# Nanobody substitutions against GMP synthase

The target is the ATP-PPase domain of glutamine-hydrolyzing GMP synthase from Flavobacterium psychrophilum.

Target sequence: FTPNAFVSDMVAELKEKLQDDKVVLGLSGGVDSTVAAVLLHQAIGKNLYCIFVNNGLLRKNEFQSVLDQYKGMGLNVKGVDAGDRFLSELAGISDPETKRKTIGRVFIEVFDDESKIIENVKWLAQGTIYPDVIESVSVKGPSATIKSHHNVGGLPDYMKLQIVEPLRMLFKDEVRRVGATLGIDAELLGR

Starting nanobody, numbered sequentially along the chain: QLQLQESGPGLVKPSETLSLTCTVSGGSISRYLSLWGWIRQPPGKGLEWIGDISFSGGTSYNPSLENRVTISVDTSKNQFSLKLSSVTAADTAVYYCARLGLKRIGEKAVDVRGQGTLVTVSS

This is the structural model for those sequences.
């Protein structure tokens, strides 16, 4: 495995697949979503729309600092401070499992609302999309499309988009090595 | 231009193993955003996804077939293959190899499909 070869090959594949289409990506401040964003940026530039959601776990100054780092990389990123909404939705909940599910649901709702604002978006990029949303979808055999969904009318709009997963075949250590090759700050790679 | 061609026996006896190879030409099998899959169409029926493999060896199988199916890849030969064990007459179908891609969450799409090869299971 050679990180430089991966970057070159992946950028070429992304250019071929995505063309001039608009792509939305959720940024978590984590390594996977950050590496995916930088790869996509090299392939499609301004057509990548990143959404970085503060769920209240980051302090205001931390959220802004990470947002500024993303912008410093040249990413087209919109920061969404949803901390008040997360706190409101968590009010009165003491059960840790219910808290986790509520956090996940609110993040998805915020991301979906923000992705709707982007006109003519066709693709959802996944580096670190919230896992319980993805795991709820099942796969069936192909009739031109291998399709699985629980309820098309009930799914968030961003789940109806086509998907691209640039890091799907990589292990975590390979993702970090790719990130280092891309020049991503060691602090972001360590998150 | 990418082309996929199935090869293998067209007649297989019941209880034996169906074995097919797909040769990829006009492009490399080593693509990060592609899956290499097998699909079949029984006479008078719709298409059925059998399974797929990434060039790195990661597999996904149709749950109804998973205990009888093995898909493998040989990047040095630009080929991938299907083995379906313990066949019966119900496995008679036209078998296609294909390049698949992700489409929507939980959906895959056929990008390129081979010409197809009829495999008959008969004594």
């Amino acid at each position: 495995f050679t990180p430089n070869a991966f970057v070159s090959d992946m950028v070429a594949e992304l250019k071929e697949k995505l063309q001039d289409d608009k792509v939305v990506l959720g940024l978590s401040g984590g390594v996977d979503s950050t590496v995916a964003a930088v790869l996509l940026h090299q392939a499609i530039g301004k057509n990548l729309y990143c959404i970085f959601v503060n769920n209240g776990l980051l302090r205001k100054n931390e959220f802004q600092s990470v947002l500024d780092q993303y912008k410093g990389m040249g990413l087209n990123v919109k920061g969404v401070d949803a901390g008040d909404r997360f706190l409101s939705e968590l009010a009165g909940i003491s059960d840790p499992e219910t808290k986790r599910k509520t956090i996940g649901r609110v993040f998805i709702e915020v991301f979906d609302d923000e992705s709707k604002i982007i006109e003519n978006v066709k693709w959802l990029a996944q580096g670190t999309i919230y896992p319980d949303v993805i795991e709820s979808v099942s796969v069936k055999g192909p009739s031109a499309t291998i399709k699985s969904h629980h309820n098309v009318g009930g799914l968030p709009d961003y789940m109806k988009l086509q998907i691209v997963e640039p890091l799907r075949m990589l292990f975590k250590d390979e993702v970090r090595r790719v990130g280092a090759t891309l020049g991503i700050d060691a602090e972001l790679l360590g998150r | 231009q990418l082309q996929l061609q199935e090869s293998g026996p067209g007649l297989v006896k019941p209880s034996e193993t169906l074995s097919l190879t797909c040769t990829v030409s006009g492009g490399s099998i080593s693509r990060y955003l592609s899956l290499w899959g097998w699909i079949r169409q029984p006479p008078g029926k719709g298409l059925e996804w059998i399974g797929d493999i990434s060039f790195s060896g990661g597999t996904s199988y149709n749950p109804s077939l998973e205990n009888r199916v093995t898909i493998s890849v040989d990047t040095s030969k630009n080929q991938f293959s299907l083995k379906l064990s313990s066949v019966t007459a119900a496995d008679t179908a036209v078998y296609y190899c294909a390049r698949l891609g992700l489409k929507r969450i939980g959906e895959k799409a056929v990008d390129v499909r081979g010409q197809g090869t009829l495999v008959t299971v008969s004594s």

All structures and binding outcomes here are computed predictions, not laboratory measurements.

## 1. Gly58 to Met

Binder Gly58, in CDR2, makes no steady contact with the target. Is Met here likely to gain or lose affinity?

It is predicted to gain slightly, and the variant becomes the baseline. Met58 rests against target Tyr130, Val133 and Arg168, probably covering surface that glycine cannot reach.

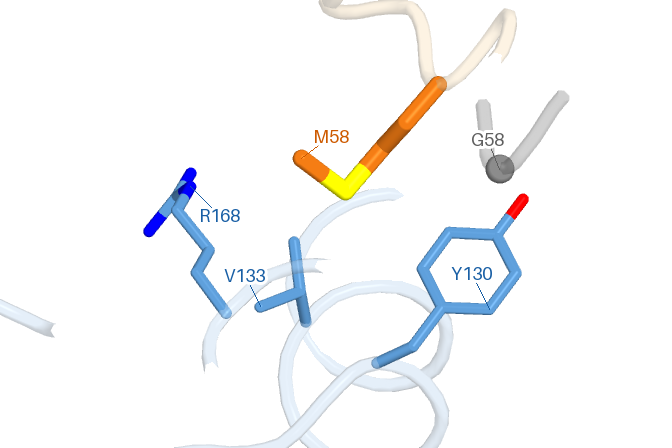
Gly58 to Met near target Tyr130, Val133 and Arg168, with the old residue gray, the new one orange and target residues blue. Here and below, any dashes link polar atoms that lie close in one sampled model; only those that persist from model to model count as bonds in the text.

## 2. Glu107 to Phe

In this baseline, Glu107 of CDR3 has no lasting target partner. How does binding fare with Phe?

Predicted binding is about unchanged, so the baseline stays. The ring meets target Ser148, His149, Asn151 and Val152, but the pose shifts and binder Lys103 loses its backbone hydrogen bond to target Ile163. Gains and losses may cancel.

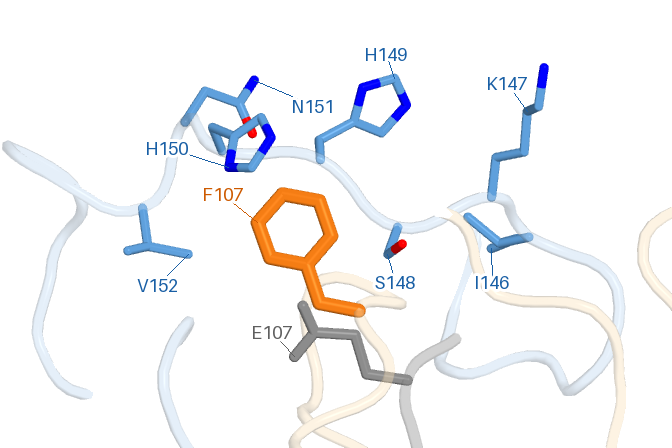
Glu107 to Phe beside the target stretch from Ile146 to Val152.

## 3. Ser54 to His, Ser56 to Arg, Ser60 to Asp and Lys103 to Asp

In CDR2, Ser54 lies against target Met169, Ser56 grazes it and Ser60 has no steady contact. In CDR3, Lys103 shares a backbone hydrogen bond with target Ile163. Would these four substitutions loosen the binder's grip?

No, its predicted grip tightens, and all four enter the baseline. In a shifted pose, Arg56 forms a salt bridge with target Glu174 and a hydrogen bond to the backbone of target Met169. His54 stays against that methionine, Asp60 finds no partner and Asp103 only brushes target Ile163. Arg56 is a plausible contributor, though this step cannot separate the four.

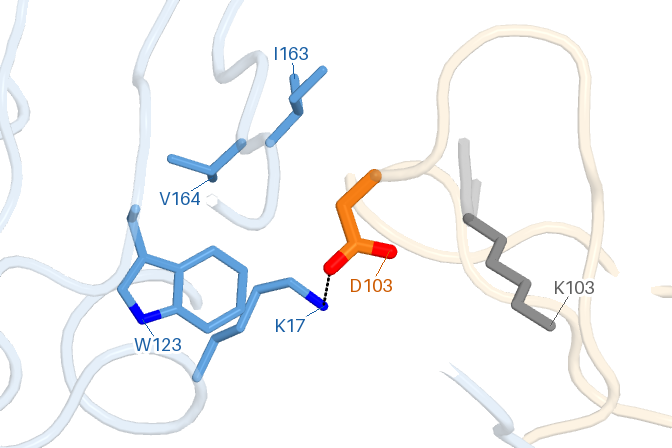
Lys103 to Asp, with the old binder laid onto the new pose, near target Lys17, Trp123, Ile163 and Val164.

## 4. Arg56 to Thr

Binder Arg56 holds the target's Glu174 and Met169 backbone. Does Thr strengthen or weaken the complex?

It greatly weakens the modelled complex, and Arg56 stays. Thr56 makes no steady contact, and the pose moves. Threonine is uncharged and probably too short to reach either partner.

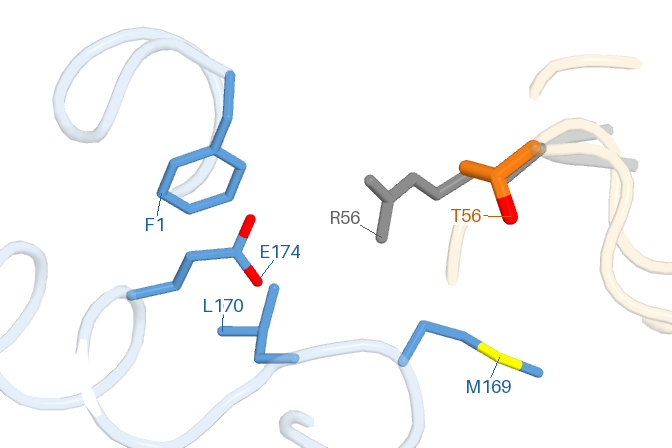
Arg56 to Thr with target Phe1, Met169, Leu170 and Glu174.

## 5. Val110 to Pro

Val110, in CDR3, shares a backbone hydrogen bond with target Lys147 and touches target Ser148. Can Pro go in without costing binding?

Yes, predicted binding holds roughly steady, though the baseline keeps Val110. Pro110 loses both contacts, while the shifted binder picks up framework contacts with target Ser143 and Ala144. These may compensate, or the lost contacts may matter little.

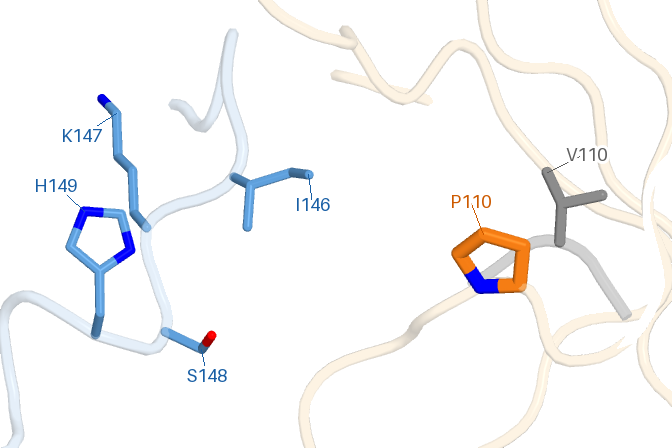
Val110 to Pro beside target Ile146, Lys147, Ser148 and His149.

## 6. Ser30 to Asn, His54 to Glu, Arg56 to Asn and Asp111 to Tyr

Binder Ser30, in CDR1, grazes target Glu13. Binder His54 and Arg56 meet target Met169, and the arginine also pairs with target Glu174. Asp111, in CDR3, has no steady partner. Is this combination likely to gain or lose affinity?

A large loss is predicted, and the baseline stands. The pose shifts, with Glu54 forming a salt bridge to target Arg168 and Tyr111 reaching target Lys17, Trp123 and Gln162. Asn30 remains marginal. Asn56 touches target Met169 but makes neither of the arginine's polar bonds, a likely cause that this step does not isolate.

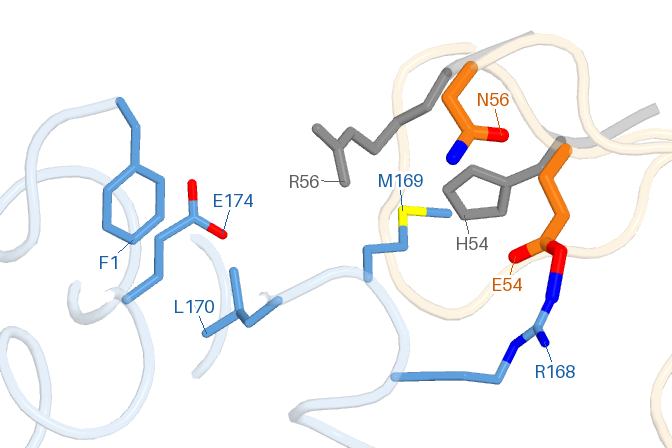
Arg56 to Asn and His54 to Glu near target Arg168, Met169 and Glu174.

## 7. Leu33 to Tyr

Leu33, in CDR1, sits against the target's helical Met10 and Glu13, and its backbone hydrogen-bonds to that glutamate. What does Tyr do to binding?

It impairs predicted binding, so Leu33 remains. Tyr33 keeps the backbone bond and reaches target Lys17, Val164 and Glu165, but gives up leucine's packing. The larger ring may fit this part of the helix less well.

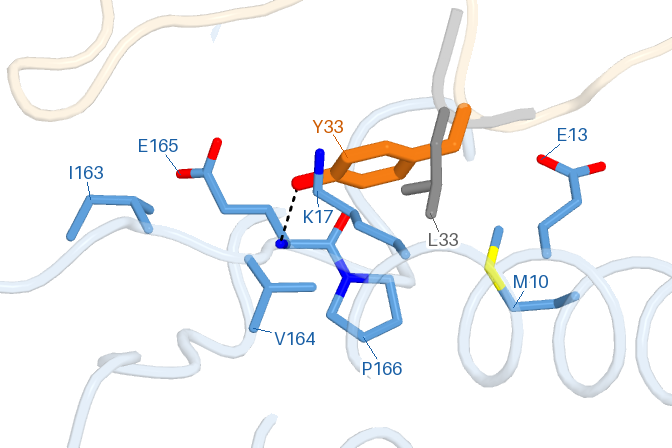
Leu33 to Tyr among target Met10, Glu13, Lys17, Val164 and Glu165.

## 8. Arg56 to Ile

Binder Arg56 links the target's Glu174 and Met169 backbone. With Ile in its place, would the binder lose grip?

Yes, its modelled grip loosens sharply, and the substitution is dropped. Ile56 touches target Met169 in an altered pose, but hydrophobic contact apparently cannot replace the salt bridge and hydrogen bond.

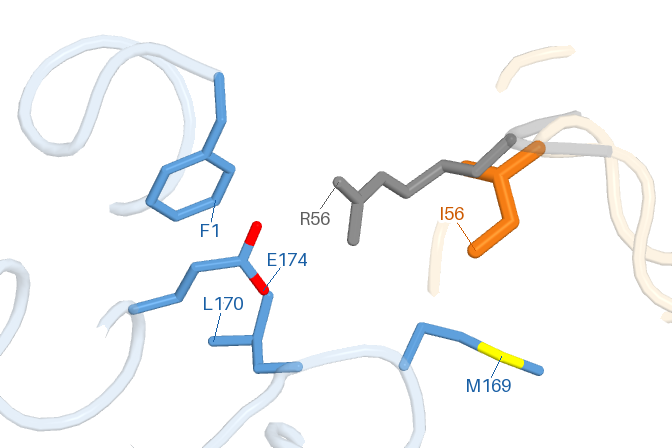
Arg56 to Ile with target Phe1, Met169, Leu170 and Glu174.

## 9. Met58 to Leu

Binder Met58 now nestles among target Tyr130, Met169 and Phe171. Does Leu make the complex stronger or weaker?

The predicted complex is weaker, so Met58 is kept. Leu58 touches the same three residues, so its contacts alone do not explain the result. Unbranched, flexible methionine may fit better, and CDR3 also loses its bonds to target Lys147 in this variant.

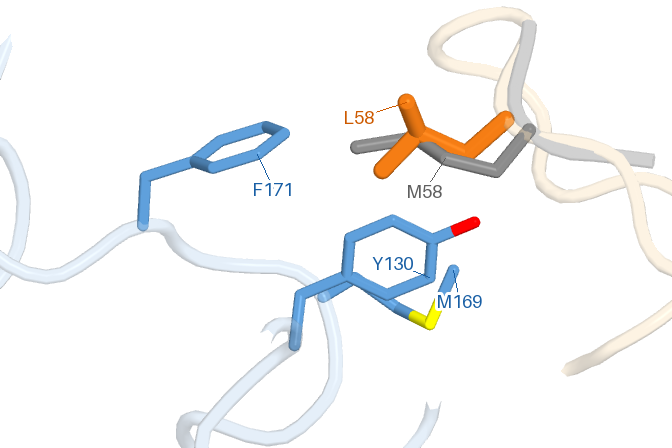
Met58 to Leu against target Tyr130, Met169 and Phe171.

## 10. Tyr32 to Phe

Tyr32, in CDR1, lies on target Phe6, Asp9 and Met10, with a hydrogen bond from its backbone to target Glu13. Can Phe be used without losing binding?

Yes, binding is expected to stay about level, and the baseline is unchanged. Phe32 preserves all these contacts, suggesting that the hydroxyl is dispensable.

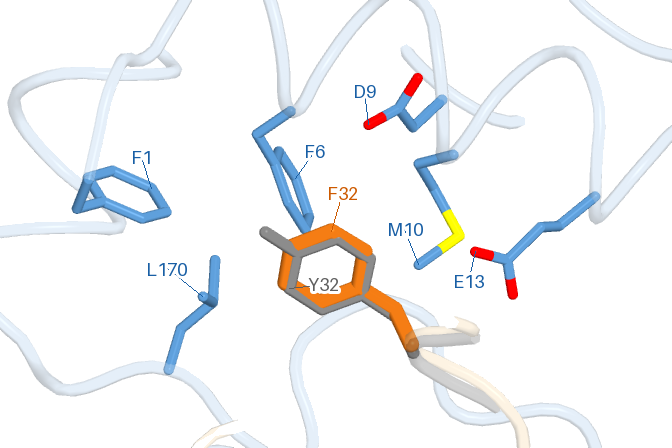
Tyr32 to Phe near target Phe6, Asp9, Met10 and Glu13.

## 11. Tyr32 to Arg

The ring of binder Tyr32 covers target Phe6, Asp9 and Met10. Is Arg likely to raise or lower affinity?

It lowers predicted affinity, and Tyr32 stays. Arg32 gains a salt bridge with target Asp9 but loses target Met10. Taken with the Phe result, this suggests that the partly hydrophobic patch prefers a ring to a charge.

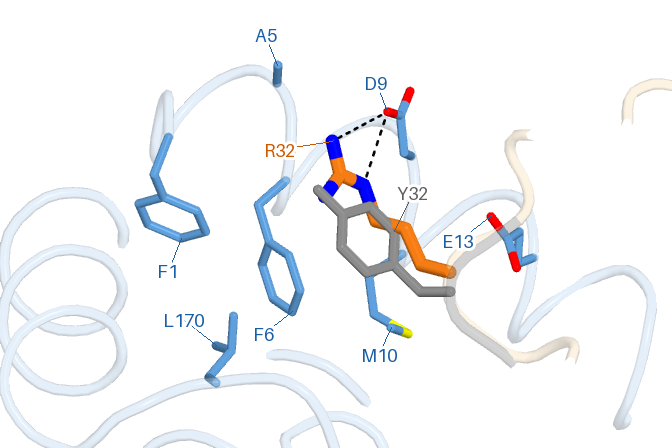
Tyr32 to Arg near target Phe6, Asp9, Met10 and Glu13.

## 12. Leu102 to Arg, Arg104 to Asn, Lys108 to Val and Val110 to Pro

These CDR3 residues touch target Arg168, Val152, Ile146 and Ser148, respectively, and the last two share backbone hydrogen bonds with target Lys147. How does binding respond when all four change?

Computed binding is much the same, and none is carried forward. The pose shifts, and Asn104 hydrogen-bonds to the backbone of target Tyr158 and Met159. Val108 still meets target Ile146, Pro110 loses contact and Arg102 brings a like charge close to target Arg168. Favorable and unfavorable effects may balance.

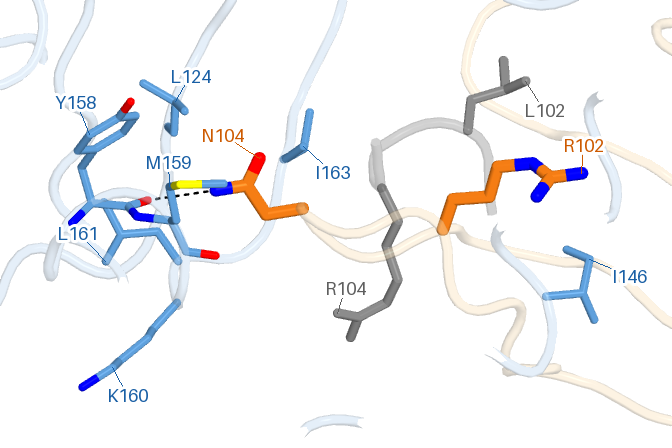
Arg104 to Asn and Leu102 to Arg, with target residues including Tyr158, Met159 and Ile163.

## 13. Ser34 to Tyr

Ser34, in CDR1, makes no consistent target contact. Would Tyr here loosen the grip?

No, the grip is predicted to tighten, and Tyr34 joins the baseline. It hydrogen-bonds to target Lys17, probably because its longer side chain spans a gap that serine cannot. Binder Arg31 also gains a salt bridge with Glu13 on the same target helix.

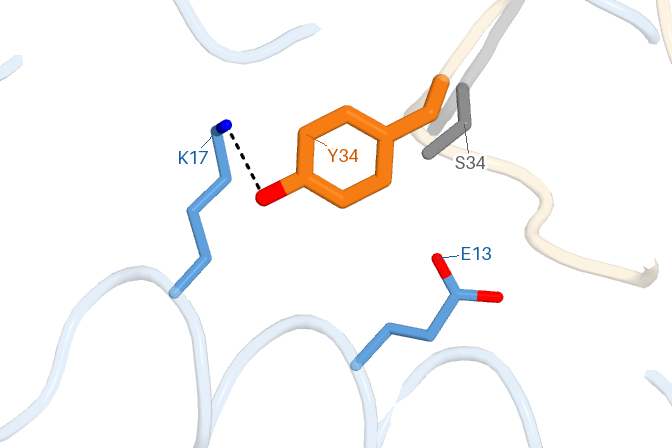
Ser34 to Tyr beside target Glu13 and Lys17.

## 14. Tyr32 to Arg, Arg56 to Ser, Met58 to Ser and Arg104 to Asn

Binder Tyr32 covers target Phe6, Asp9 and Met10, while Arg56 engages target Phe1, Met169 and Glu174. Binder Met58 meets target Tyr130, Met169 and Phe171, and Arg104 lies along target Val152 and Lys160 through Gln162. Do these substitutions strengthen or weaken the complex?

They are predicted to weaken it severely, and the baseline stays. No reliable pose emerges, so new contacts cannot be described. Earlier steps make positions 32, 56 and 58 likely contributors, but their shares are unknown.

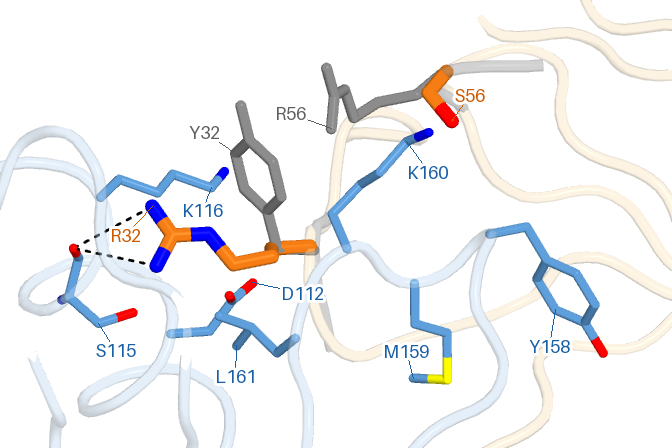
Tyr32 to Arg and Arg56 to Ser, with the old binder laid onto the new pose and target residues including Asp112, Lys116, Tyr158 and Met159.

## What the predictions favor

The best design is the baseline from step 13, which carries His54, Arg56, Met58, Asp60, Asp103 and Tyr34 as substitutions. It is predicted to bind far better than the start, with a confidently modelled interface.

Final sequence: QLQLQESGPGLVKPSETLSLTCTVSGGSISRYLYLWGWIRQPPGKGLEWIGDIHFRGMTDYNPSLENRVTISVDTSKNQFSLKLSSVTAADTAVYYCARLGLDRIGEKAVDVRGQGTLVTVSS

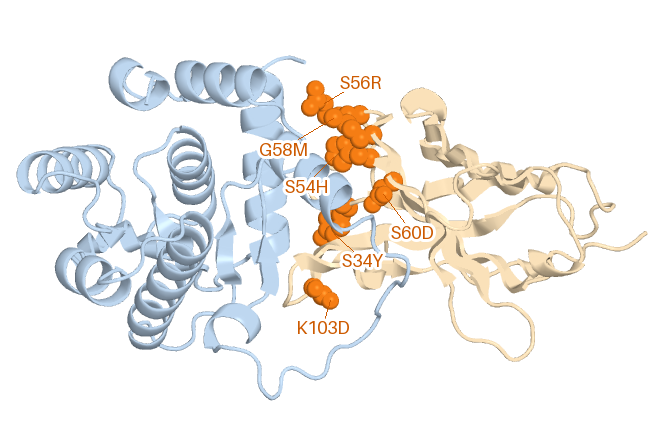
The final complex, with the target pale blue, the binder pale orange and side chains that differ from the start as orange spheres.

Around target Met169, the predictions most clearly favor a long, positive side chain at binder position 56, where Arg reaches target Glu174. Every variant that replaces it fares far worse. Beside it, flexible Met58 suits target Tyr130 and Phe171 better than Leu does.

Along the target helix from Phe6 to Lys17, they favor an aromatic ring at binder position 32, Leu at 33 and a far-reaching hydrogen-bond partner, Tyr, at 34. Arg at 32 and Tyr at 33 are best avoided, despite the new contacts they offer.

CDR3 appears more tolerant, and its backbone bonds to target Lys147 can go without a predicted penalty. It leaves room for variation, provided the CDR1 and CDR2 contacts stay intact.